# Mutating a nanobody against Alteromonas cytochrome c

The target is cytochrome c from Alteromonas, possibly a single domain: MEIASSPAQPVEVTLAKSLTVNPRDVLTRYGCQGCHQVQGAGGTLGPSLDNVISEKGRAFFLRKVKEPQFNNSSSTMPQMPITDDELEALAEFLSSI

The binder starts as this nanobody: QVQLVESGGGLVQAGGSLRLSCAASGRSLIFYDVGWFRQAPGKEREIVGAIIVNTGKIYYADSVRGRVTISRDYAQNTVYLQMNSLKPEDTAVYYCAAAEVTDKDSVFTLETFDYWGQGTQVTVSS

Folding the sequences together gives this model.
Amino acid sequence: MEIASSPAQPVEVTLAKSLTVNPRDVLTRYGCQGCHQVQGAGGTLGPSLDNVISEKGRAFFLRKVKEPQFNNSSSTMPQMPITDDELEALAEFLSSI
Amino acid sequence: QVQLVESGGGLVQAGGSLRLSCAASGRSLIFYDVGWFRQAPGKEREIVGAIIVNTGKIYYADSVRGRVTISRDYAQNTVYLQMNSLKPEDTAVYYCAAAEVTDKDSVFTLETFDYWGQGTQVTVSS
Repeated sequence: MEIASSPAQPVEVTLAKSLTVNPRDVLTRYGCQGCHQVQGAGGTLGPSLDNVISEKGRAFFLRKVKEPQFNNSSSTMPQMPITDDELEALAEFLSSI
Repeated sequence: QVQLVESGGGLVQAGGSLRLSCAASGRSLIFYDVGWFRQAPGKEREIVGAIIVNTGKIYYADSVRGRVTISRDYAQNTVYLQMNSLKPEDTAVYYCAAAEVTDKDSVFTLETFDYWGQGTQVTVSS
């Protein structure tokens, strides 16, 4: 059975109720705005994060943060000890702006 | 490569509840669509529900909607299937499966699930 024609029904996603992880604290903790702009604030060494989800997709963003060199072996973006729940919270935030 | 191990199956009376676990090793499940599937004797494998990376949403099959909840524990790299109001027709081997998602336009299909656990038996007695 192929499910490609089945709609992904909009159900409430319990993103571990990201209530315990504030995405702006994640940005600060890992220094993301040292190189990236978020809503007009931050450095310009890397691309703005405002449209990364809409332009590259959620899957790309998650992987880029965890494995910065996966798409470019010469990338200077550091690999950070971000936890999966912190990263999920950040992805949800960037999807909403 | 990700490896998946299901647990939590067993015998339960109709109307009861059971929580299945899918523990992953080798890579974080945040990179994968993660699905729960089941196969009753003599029947084809069918989807129960799935976490979809590119939407951040959870899909549930109509036959179980309202009776199951999929959730995850990020620190344990584990996905759960909570099943309530169990019926004898829920008797099946339950499988956890994962499909790596690489771009924003990936289509959710059963054919992309390349990584499977060995399954856990759920038996619902009347």

The site includes target helix residues between K56 and K66 and between D84 and E92, plus loops that contain P10, V13, G57 and E67. Numbering runs sequentially along each chain. All structures and outcomes are computed, so every statement about binding is a prediction from a modeled interface rather than a measurement.

Mutations are always in the binder, and each design is compared with the parent sequence, the best so far.

## R27H, S28N and F31K

In CDR1, R27 forms a salt bridge with target E67, S28 hydrogen-bonds to target D84, and F31 rests against target L62, R63 and K66. What happens when all three change?

The predicted effect is strongly negative, with no reliable binding pose. Lysine beside two basic residues may contribute, but no mutation is tested alone.

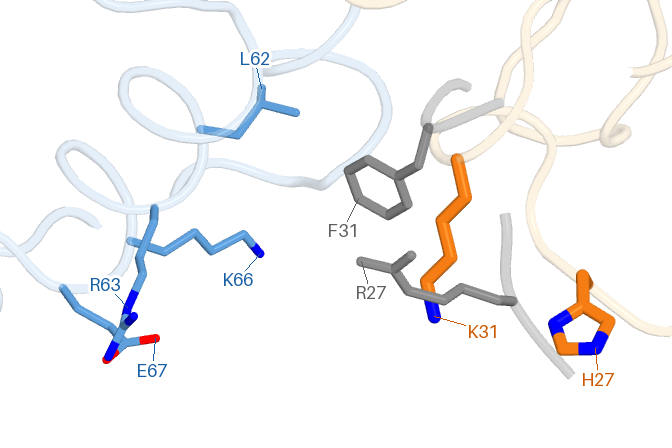
F31K and R27H near target L62, R63, K66 and E67, with old side chains gray, new ones orange and target residues blue. Only one of the repeated predictions is pictured each time, with dashes for its possible hydrogen bonds; the text follows the consensus of the predictions, so the two can differ.

## I30W, K57V and T109N

I30 contacts target D84, K57 in CDR2 grazes target V13, and T109 in CDR3 has no steady partner. How does this trio of mutations fare?

It is predicted to be highly deleterious, and the model cannot place the binder confidently. Tryptophan might crowd the helix around target D84, though the other mutations could be responsible.

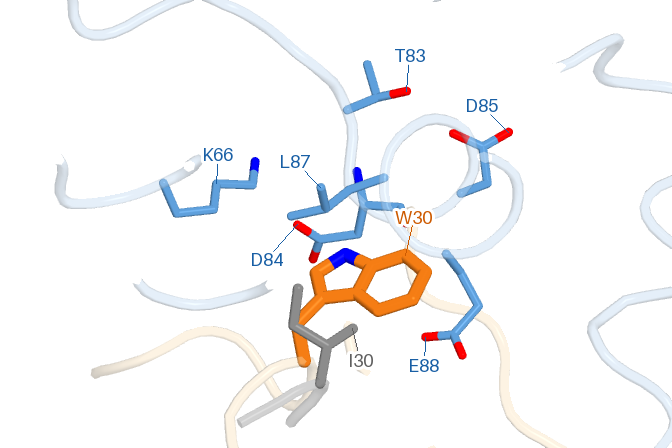
I30W, overlaid on the parent's pose, near target K66, D84, L87 and E88.

## F31L

F31 lies against target L62, R63 and K66. What does a smaller, nonaromatic side chain do here?

Leucine is predicted to be beneficial, and F31L enters the parent sequence. L31 keeps all three partners, while neighboring I30 gains target L62, L87 and E88. The smaller residue probably lets CDR1 settle closer to both helices.

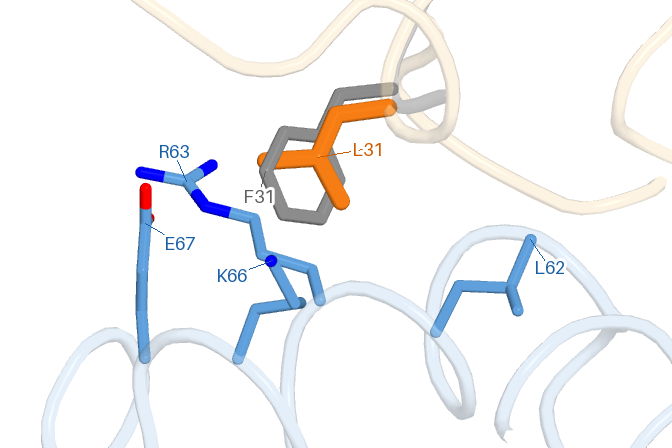
F31L beside target L62, R63, K66 and E67.

## N54K

N54 in CDR2 hydrogen-bonds to the backbone of target R58 and A59. How does lysine compare?

It is computed to be very unfavorable, leaving no dependable pose. Losing those bonds with nothing to replace them is a plausible cause.

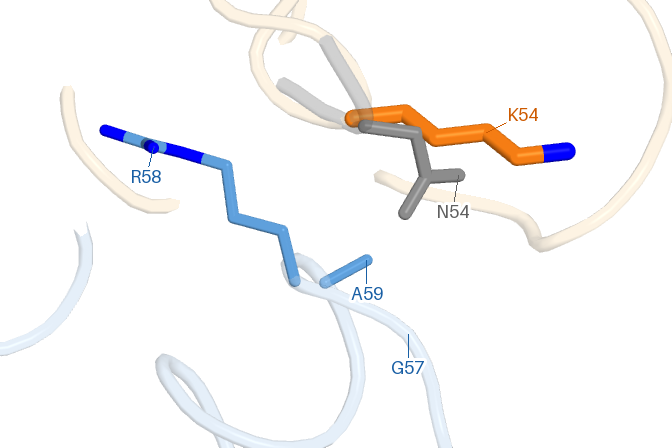
N54K near target G57, R58 and A59.

## G56D

G56 in CDR2 only brushes target R58. What does adding an acid do?

The mutation is predicted to be neutral and is not kept. D56 forms salt bridges with target K17 and R58 but also sits near target E88, so repulsion may cancel the attraction.

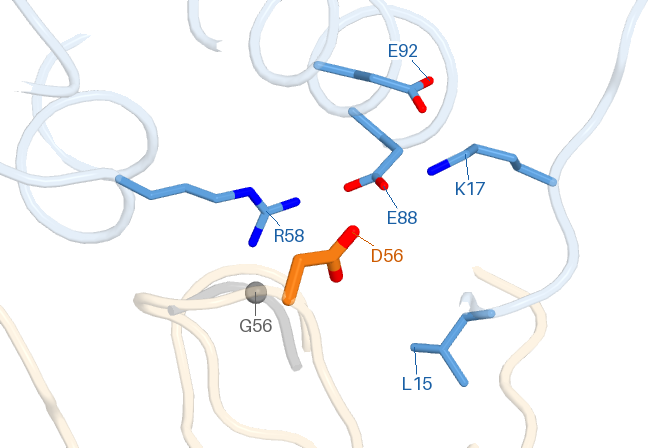
G56D among target K17, R58, E88 and E92.

## L31H, K57I and Y59W

L31 contacts target L62, R63 and K66, while in CDR2, K57 meets target P10 and Y59 meets target P7 and A8. What follows from replacing them together?

The combination is predicted to be very harmful, and no convincing pose emerges. A more polar residue at 31 may weaken the packing, but CDR2 changes too.

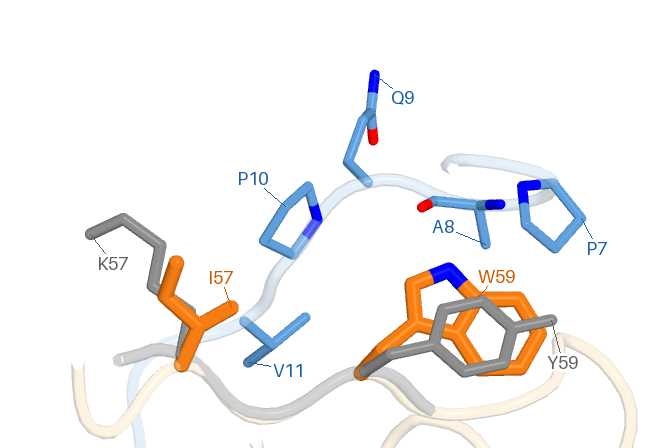
Y59W and K57I, overlaid on the parent's pose, beside target P7 through V11.

## S28H

S28 hydrogen-bonds to target D84. How does histidine do in its place?

The predicted effect is negative. H28 keeps the hydrogen bond and adds packing against target K66 and D84, so the contacts do not explain the loss.

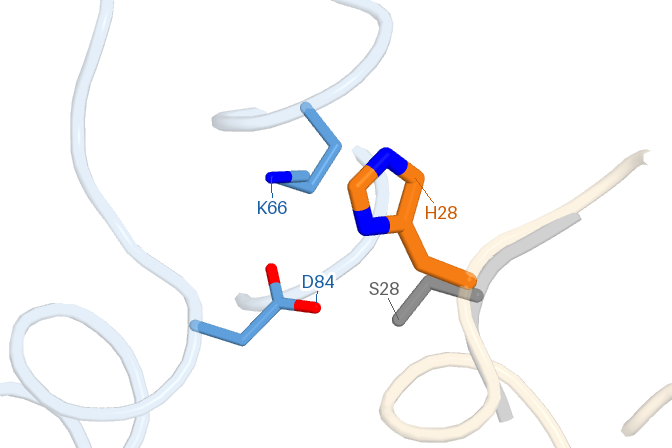
S28H with target K66 and D84.

## I58T, V101A and K104F

I58 in CDR2 rests on target V13. In CDR3, V101 rests on target A59 and K104 has no stable contact. What do these three mutations do?

Together they are predicted to be strongly deleterious, and the pose becomes uncertain. Reduced nonpolar contact with target V13 is one possible cause among several.

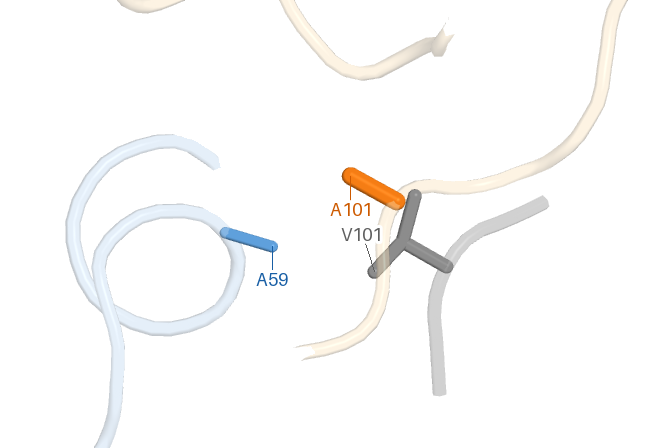
V101A, overlaid on the parent's pose, beside target A59.

## I52L, K104Y and L110F

I52 in CDR2 and K104 lack steady partners, while L110 in CDR3 touches target I3. What does this set change?

It is predicted to be harmless but no better, so the parent sequence stays. The pose shifts, Y104 meets target A59 and F60, and F110 has no lasting contact. Gains and losses may balance.

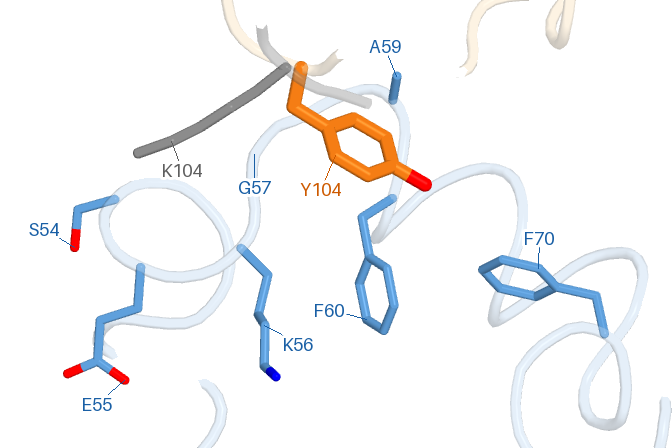
K104Y near target K56, G57, A59 and F60.

## S28R, G56N and F113V

S28 hydrogen-bonds to target D84, G56 grazes target R58, and F113 in CDR3 makes no steady contact. How do the replacements fare?

They are computed to be favorable, and all three join the parent sequence. R28 forms a salt bridge with target D84, N56 hydrogen-bonds to and packs against target R58, and V113 still has no partner. An uncharged amide may suit the mixed charges around position 56, though the credit cannot be divided.

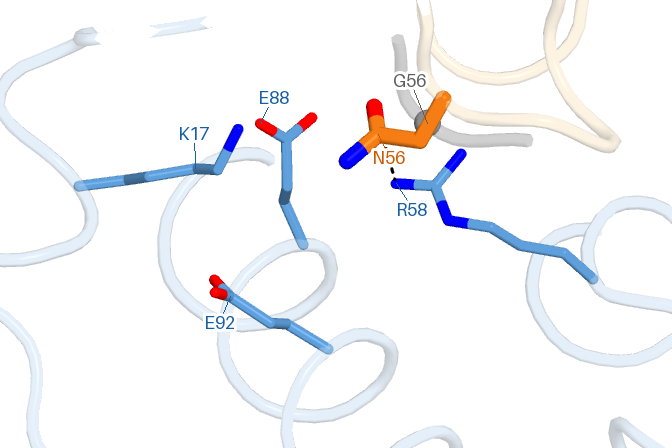
G56N among target K17, R58, E88 and E92.

## V107T

V107 in CDR3 has no consistent target contact. Does a hydroxyl group matter here?

The predicted effect is negligible, and valine stays. T107 touches target E2, perhaps offsetting the loss of a backbone hydrogen bond between binder I58 and target V11.

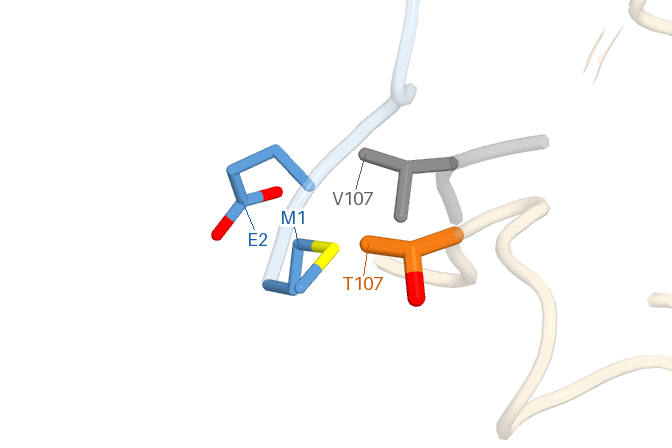
V107T near target M1 and E2.

## I30K

I30 sits among target L62, D84, L87 and E88. How does lysine fare between these leucines and acids?

It is predicted to be severely harmful, with no trustworthy pose. Despite the nearby acids, the position probably needs nonpolar packing against the leucines, where burying a charge is costly.

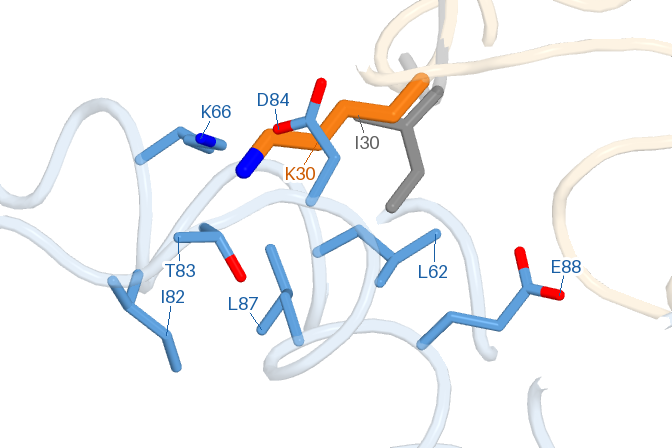
I30K, overlaid on the parent's pose, among target L62, D84, L87 and E88.

## L31E, T109L and E111M

L31 contacts target L62, R63 and K66. In CDR3, T109 meets target A4 and E111 skims target E2. What is the effect of exchanging all three?

The design is computed to be highly unfavorable and lacks a settled pose. Glutamate could complement the basic residues but may pack poorly on target L62. The CDR3 mutations could also be responsible.

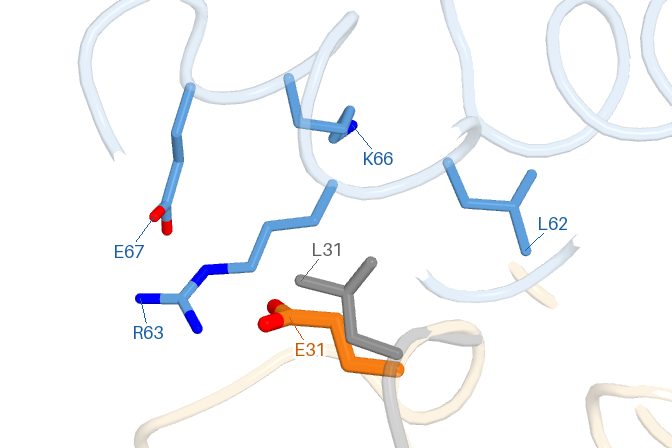
L31E beside target L62, R63, K66 and E67.

## N54R, V101A and F108L

N54 bonds to the backbone of target R58 and A59, V101 packs against target A59, and F108 in CDR3 grazes target S5. What happens when they change together?

The set is predicted to be helpful and is carried forward. The pose shifts, and the new side chains make little or no contact. Binder D103 now packs on target G57 and hydrogen-bonds to the backbone of target R58 and A59. This takeover may explain why N54 is dispensable here but not in the N54K design.

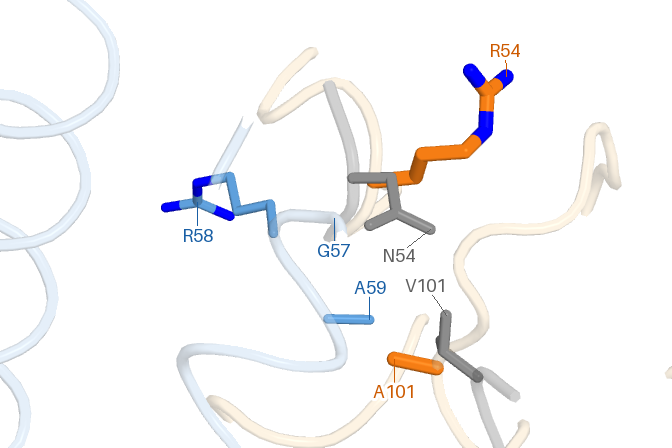
N54R and V101A near target G57, R58 and A59.

## N56W, I58M and D103F

N56 hydrogen-bonds to target R58 and E92, I58 rests on target V13, and D103 bonds to the target backbone from R58 to F60. How do larger or longer nonpolar side chains compare?

The predicted effect is strongly negative. W56 gains packing and still bonds to target E92, M58 only brushes target P10 and V11, and F103 lies against target A59, F60 and F70. Phenylalanine cannot make aspartate's hydrogen bonds, a likely cost, though it is not isolated.

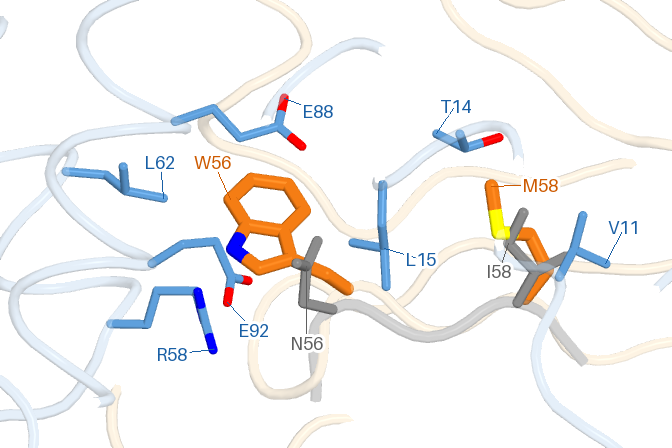
N56W and I58M near target V11, R58, L62, E88 and E92.

## R27K, R54S and K57R

R27 pairs with target E67 but lies near the like-charged target R63. R54 grazes target R58, and K57 contacts target P10. What do these swaps do?

They are predicted to be neutral and are not adopted. K27 and S54 make only glancing contacts, and R57 has no steady one, suggesting that these positions contribute little in this pose.

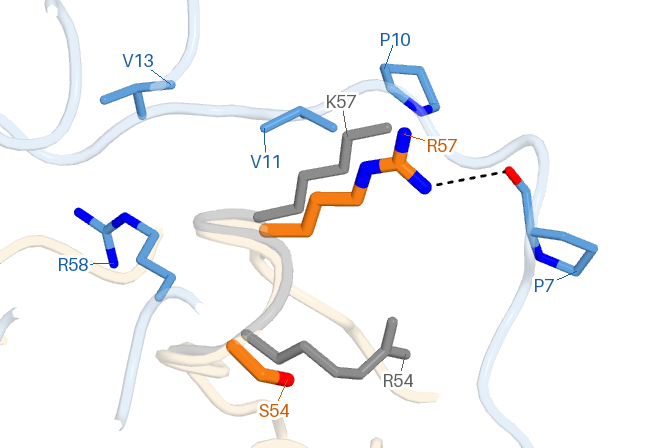
K57R and R54S near target P10, V13 and R58.

## What this target wants

The best design carries S28R, F31L, N54R, G56N, V101A, F108L and F113V, and is predicted to bind far better than the start: QVQLVESGGGLVQAGGSLRLSCAASGRRLILYDVGWFRQAPGKEREIVGAIIVRTNKIYYADSVRGRVTISRDYAQNTVYLQMNSLKPEDTAVYYCAAAEATDKDSVLTLETVDYWGQGTQVTVSS

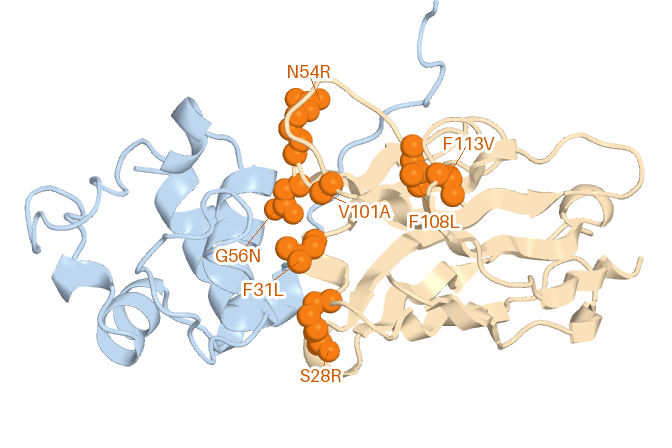
The final complex, with the target pale blue, the binder pale orange and mutated side chains as orange spheres.

The predictions favor medium-sized nonpolar side chains at binder positions 30 and 31: isoleucine against target L62 and L87, and leucine against target L62, R63 and K66. Polar partners surround this core. Binder R28 pairs with target D84, N56 bonds to target R58 and E92, and D103 holds the target backbone from R58 to F60. Binder I58 covers target V13, while framework R72 and Y74, never mutated here, engage target E88.

The predictions argue against lysine at 30, histidine at 28, and removing the hydrogen bonds to the target backbone at R58 and A59 without a replacement. Charged or polar residues at 31 also look risky, though they appear only in combinations. Extra contacts alone do not reliably improve predicted binding.